# Substitutions in a minibinder against a CipC-like protein

The target is a eukaryotic CipC-like antibiotic response protein.

Target sequence: MVFGWGESQDHYEQTQNENTASLGHEVLAGGAGFAAMKMFEDRQRREGKPVSHAFAKELLAGFAAGEVDKLVETKGEDWVREHRMRERSQEQAEHLYDQHYGQDDQYDPNQRDAPEHFNRYDNNW

Starting binder sequence: SPYSNYSPDHKEDLLSYTDEELERMLRHLRRRLREEGDSPMIRDAIEAVLEAAKKRKELIANN

Predicted structure:
Amino acid sequence: MVFGWGESQDHYEQTQNENTASLGHEVLAGGAGFAAMKMFEDRQRREGKPVSHAFAKELLAGFAAGEVDKLVETKGEDWVREHRMRERSQEQAEHLYDQHYGQDDQYDPNQRDAPEHFNRYDNNW
Amino acid sequence: SPYSNYSPDHKEDLLSYTDEELERMLRHLRRRLREEGDSPMIRDAIEAVLEAAKKRKELIANN
């Protein structure tokens, strides 16, 4: 199951404010997907150049897996694999990406503003 | 192709990445190599990320 921008943002904020050991796999995957998108936007908006959708999704896959790797310390690798957390978080990040950029020919920070959900954070762009 | 951005034409873009970003890309590519099998394209992408990490360290040390 994948979540929209508002729901995944709520999941992300839960992961920032609560012990991840007490959170379920859907909240953790939604939060990881949102965090991957946030990291992606922080990276790409500093650069200011277009990239293909395929490359954007490859970055998102790596960033999302990195968020899940943090969960190994609290949940264990067996739990992470059992719930397919790396796959779920990647699917979540790609869903958010497609909701915002899917109608465009490529990711282009000069033609489309970042999602408004990032406005409450202290961004470097 | 998702690997086109690891070509020589894009290696300066990789130099703008942070250490954490490069580490996550590297872990992901290595995981893909294990799970999808040996691939010259994935190995080339891994080498590009490693070269960017090395070059980035050299640029920082010279500052």

All structures and outcomes here are computed predictions about the binding interface, not measurements.

## 1. H10E and H28Y

Is predicted binding increased, decreased or unchanged by H10E with H28Y?

Increased. In the binder's first helix, H10 has no stable partner, whereas E10 lies against target V51 and F55 and hydrogen-bonds to S52, backbone included. A carboxylate plausibly suits the donors on this target loop. In the second helix, Y28 keeps histidine's packing against target A61 and G62 but loses the hydrogen bond to E58, which binder Y6 picks up. Neither substitution can be credited alone, and both enter the running best.

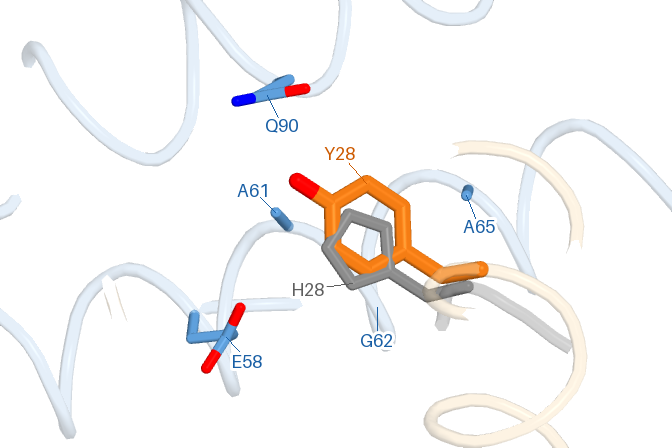
H28Y beside target E58, A61, G62, A65 and Q90, with the old side chain gray, the new one orange and target residues blue. Dashes in these pictures mark polar contacts in a single prediction; some don't hold up in repeat predictions, and the text doesn't count them.

## 2. R27K and L29K

Is the R27K, L29K variant predicted to bind worse than the running best?

Yes, far worse. In the binder's second helix, K27 preserves the salt bridge to target D69, while K29 replaces leucine's packing against target E58 with a salt bridge. Binder Y6 loses its hydrogen bond to E58, and binder E21 its packing against target M39 and R43. The new charge pair may compete with existing interactions.

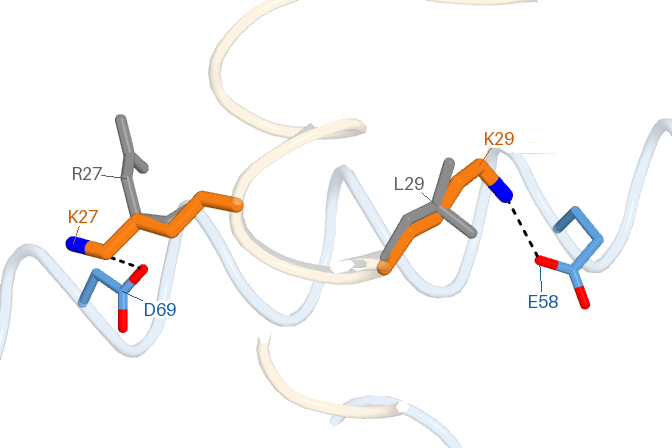
L29K and R27K with target E58 and D69.

## 3. Y3P and D13V

Does the Y3P, D13V variant hold the target more tightly?

Seemingly not; its predicted grip loosens sharply. In the binder's first helix, V13 still touches target F55 but gives up aspartate's hydrogen bond to target Q44. Binder loop position 3 has no lasting contact either way, yet nearby Y6 loses its bond to target E58. Proline may reshape that loop, though its effect is not isolated.

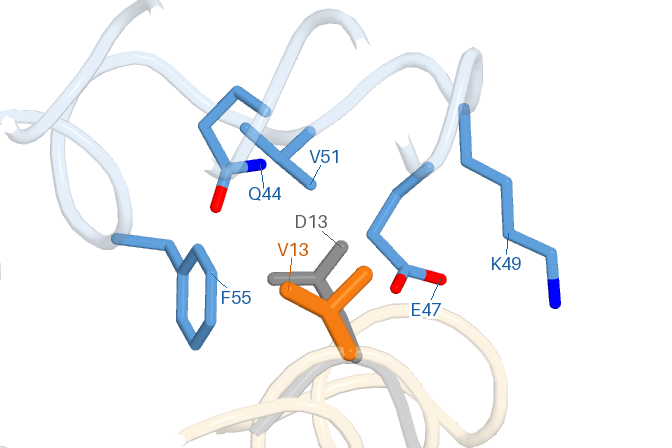
D13V with target Q44, E47, K49, V51 and F55.

## 4. Y3H and Y6Q

What do Y3H and Y6Q do to predicted affinity?

They lower it greatly, leaving the binder with no reliable placement. Of these loop residues, Y3 has no steady partner in the running best, while Y6 rests against target F55 and hydrogen-bonds to E58. Glutamine can form hydrogen bonds but has no ring, so lost aromatic packing is a possible cause.

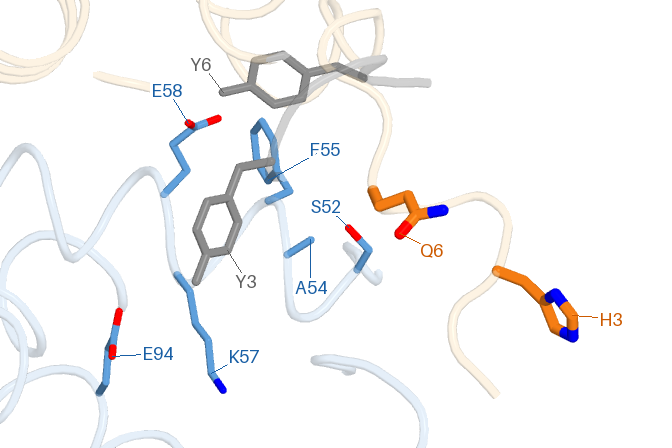
Y6Q and Y3H, laid onto the earlier design's pose, with target S52, A54, F55, K57, E58 and E94.

## 5. E10I and Y17W

If the binder carried E10I and Y17W, would its predicted binding get stronger?

No, it would weaken greatly, and no dependable complex emerges. Isoleucine's side chain cannot reproduce the hydrogen bonds from binder E10 to target S52. Binder Y17, in the loop between the first two helices, touches target R43, L59 and F63 and hydrogen-bonds to Q44; tryptophan may be too bulky there. Either substitution could be responsible.

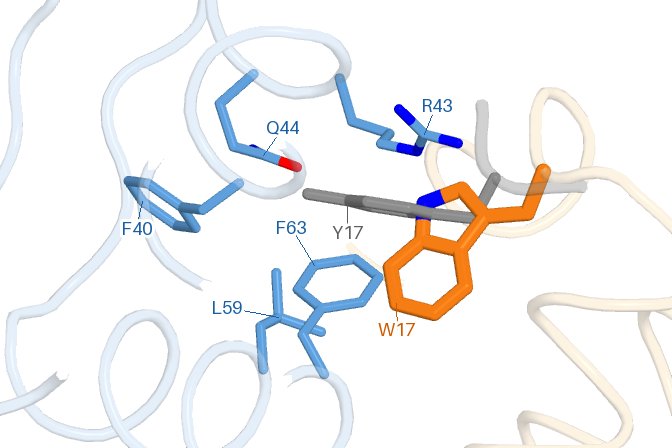
Y17W with target F40, R43, Q44, L59 and F63.

## 6. Y17L and L22S

Is the Y17L, L22S version expected to be a better binder than the running best?

Yes, it is predicted to be better. Binder L17 retains packing against target R43 while shedding tyrosine's contacts with Q44, L59 and F63. Target R43 gains a salt bridge and a backbone hydrogen bond from binder D13, plus a hydrogen bond from binder S16. The smaller leucine perhaps lets this network form. Position 22, in the second helix, has no steady target contact before or after, but could act indirectly. Both substitutions are carried forward.

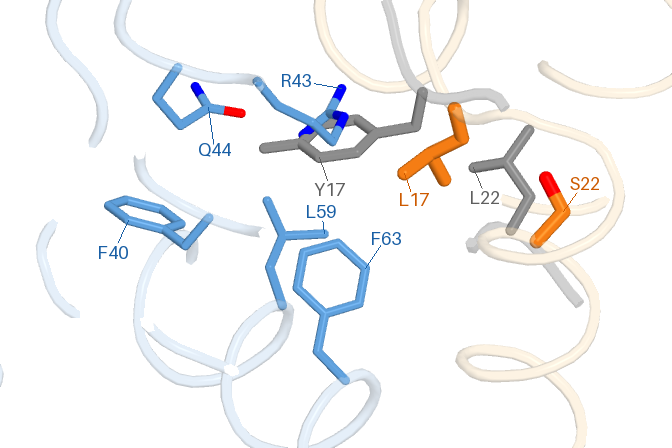
Y17L and L22S with target F40, R43, Q44, L59 and F63.

## 7. E21W and R27H

Do E21W and R27H leave predicted binding increased, decreased or unchanged?

Greatly decreased, with the binder's position uncertain. In the running best's second helix, E21 lies against target M39 and F63 and pairs with R43, while binder R27 pairs with target D69. Tryptophan is neutral and histidine mostly so, which probably sacrifices these salt bridges.

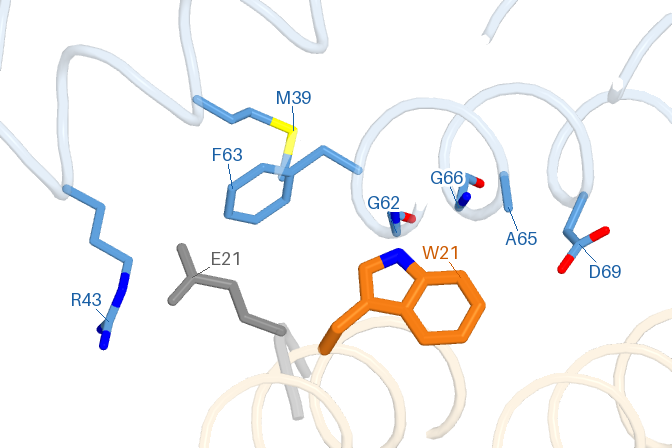
E21W with target M39, R43, G62, F63, A65, G66 and D69.

## 8. P8E and D13P

Is the P8E, D13P variant modelled as worse at binding than the running best?

Yes, much worse, and it cannot be placed with confidence. Binder P8 has no regular partner, but D13 engages target R43, Q44 and F55. Proline at 13 removes the charge and may distort the first helix.

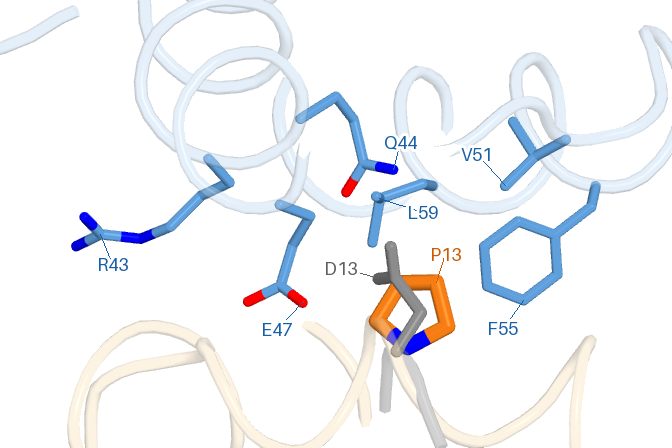
D13P with target R43, Q44, E47, V51, F55 and L59.

## 9. D13T and L14F

Does the D13T, L14F variant grip the target more tightly?

Apparently not; its computed hold loosens. Binder T13 keeps the contacts with target Q44 and F55, and binder F14 meets F55 as leucine does. However, target R43 loses its links to binder positions 13, 16 and 17, which may explain the decline.

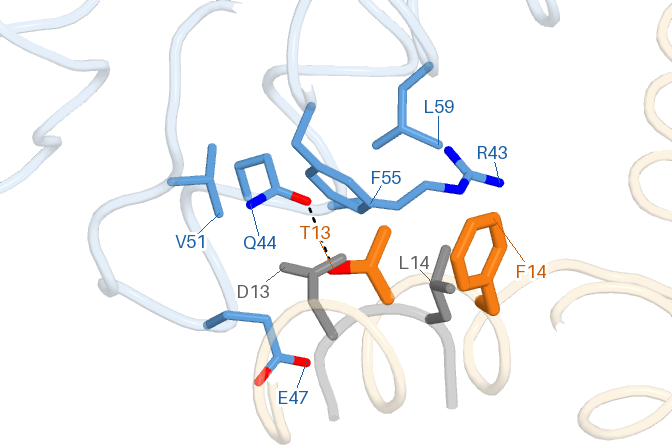
D13T and L14F with target R43, Q44, E47, V51, F55 and L59.

## 10. D13V and R27K

What do D13V and R27K do to modelled affinity?

Nothing meaningful; it holds steady, and the running best stays. Binder V13 trades polar bonds to target R43 and Q44 for packing against Q44 and F55, and removes a negative charge near E47. Binder K27 keeps the salt bridge to target D69 and adds packing, while binder D9 now touches target K49 and P50. These gains may offset the losses. Valine's tolerance here casts suspicion on Y3P in variant 3, although the backgrounds differ.

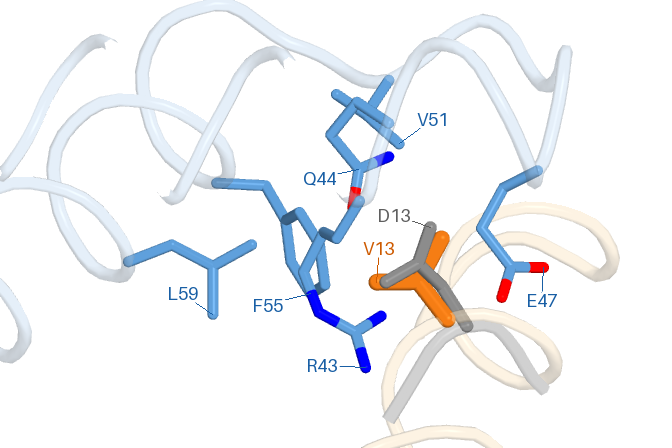
D13V with target R43, Q44, E47, V51, F55 and L59.

## 11. D13T and R31A

With D13T and R31A, would binding be expected to strengthen?

No, it would weaken instead. Binder T13 retains only its contact with target F55. In the second helix, A31 removes a like charge beside target R86, but also arginine's packing there. Binder R24 loses its salt bridge to target E67, its hydrogen bond to the F63 backbone and its contact with M39. These losses seem to outweigh any relief of repulsion.

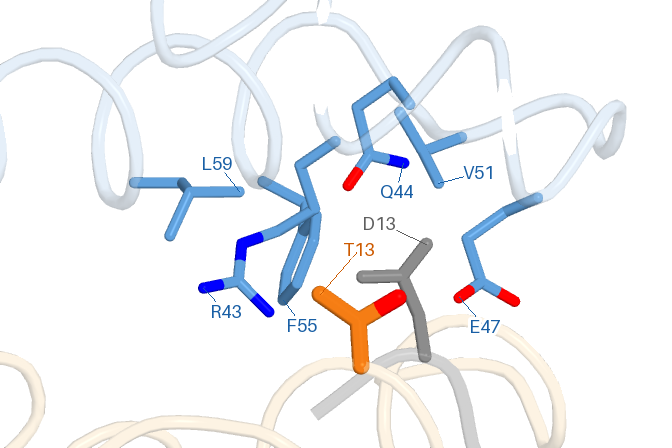
D13T with target R43, Q44, E47, V51, F55 and L59.

## 12. S16Q and R27K

Is the S16Q, R27K version a better binder than the running best?

No, they are predicted to be on par. In the binder's first helix, Q16 exchanges serine's hydrogen bonds to target R43 and E47 for packing against E47. Binder K27 again pairs with target D69. Both exchanges appear tolerable, pointing toward L29K as the trouble in variant 2, but neither is kept.

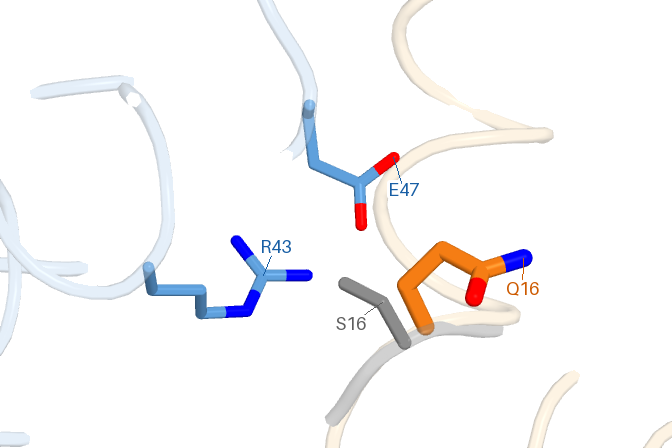
S16Q with target R43 and E47.

## 13. L17R and R56L

Is the computed effect of L17R with R56L an increase in binding, a decrease or no change?

A large decrease, with no trustworthy bound arrangement. Binder L17 rests against target R43, so an arginine there would probably meet repulsion. Binder R56, in the third helix, has no stable target contact, though replacing it might affect the fold.

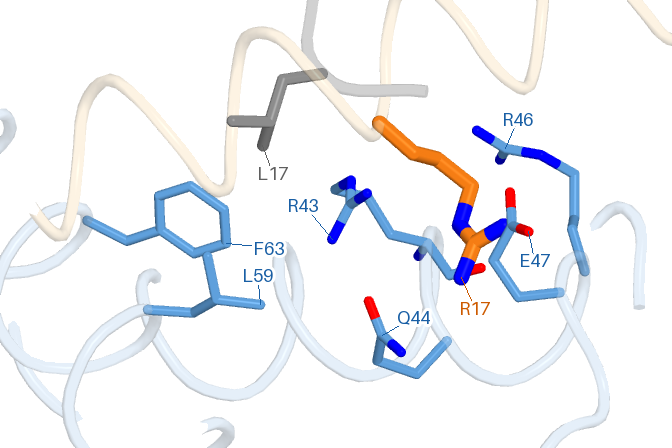
L17R, laid onto the earlier design's pose, with target R43, Q44, R46, E47, L59 and F63.

## 14. M25Y and Y28L

Is the M25Y, Y28L variant expected to bind worse than the running best?

Yes, far worse, and its docking is unresolved. In the running best, binder M25 fits against target E58, L59 and G62, and binder Y28 covers target A61, G62 and A65. Glycine and alanine let helices approach closely, so tyrosine at 25 may crowd the interface, while leucine at 28 may cover the flat patch less well than a ring.

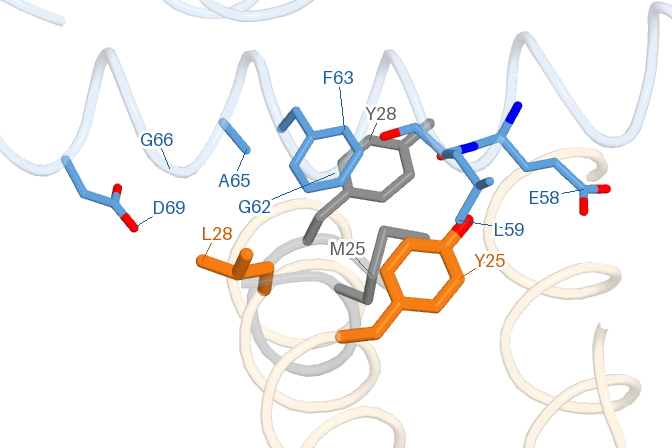
M25Y and Y28L with target E58, L59, G62, F63, A65, G66 and D69.

## 15. E10R and R31E

Does the E10R, R31E variant hold on more firmly?

Seemingly not; its modelled grip is far looser. Binder E31 replaces the like-charge contact at target R86 with a salt bridge to R81. But binder R10 only grazes target S52, losing glutamate's hydrogen bonds and packing. Binder Y6 also leaves target F55, and binder D13 loses its salt bridge to target R43. The new pair apparently cannot make up for this disruption.

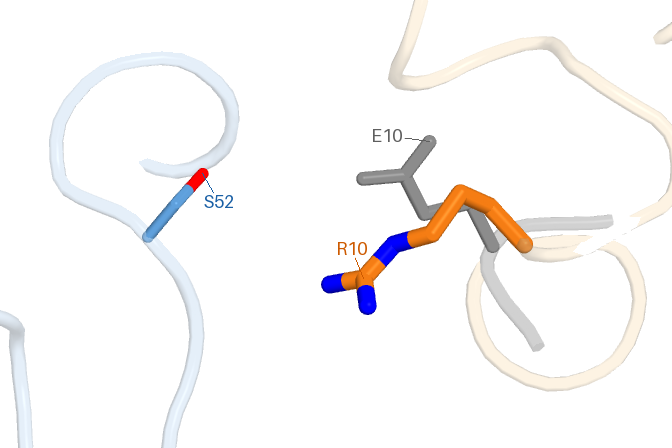
E10R near target S52, with the old binder laid onto the new pose.

## 16. R24E and R27Y

What do R24E and R27Y do to expected affinity?

They lower it steeply, and no convincing binding mode remains. In the running best, binder R24 lies along target M39, F63 and G66 and pairs with E67, while binder R27 pairs with target D69. Glutamate at 24 might suit nearby target K70, but removing both positive charges probably spoils the match to these acidic residues.

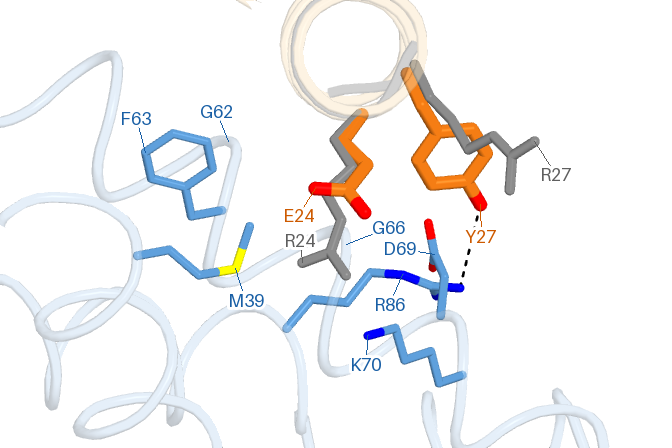
R24E and R27Y with target M39, G62, F63, G66, D69, K70 and R86.

## The resulting design

The best design overall is variant 6, carrying H10E, Y17L, L22S and H28Y. It is predicted to bind far better than the start, with a confidently modelled interface.

Final sequence: SPYSNYSPDEKEDLLSLTDEESERMLRYLRRRLREEGDSPMIRDAIEAVLEAAKKRKELIANN

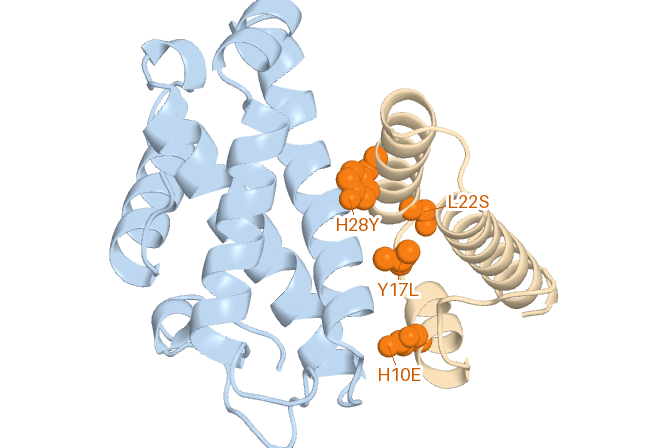
The whole final complex, with the target pale blue, the binder pale orange and side chains that differ from the start as orange spheres.

## What this target wants

Because substitutions come in pairs, single-position preferences are inferences. Around target F55, the predictions favor binder Y6 and L14 for packing, and glutamate at 10 to hydrogen-bond with target S52. Around target R43, they favor acidic binder residues at 13 and 21, with leucine at 17. Valine at 13 and glutamine at 16 are each tolerated alongside R27K.

Along the binder's second helix, they favor arginine at 24 and either arginine or lysine at 27, facing target E67 and D69. Flexible methionine at 25 and a ring at 28 suit the surface around target G62.

The predictions argue against proline at binder position 3 or 13, threonine at 13, tryptophan or arginine at 17, bulky rings at 21 or 25, and new salt bridges that come at the expense of established contacts.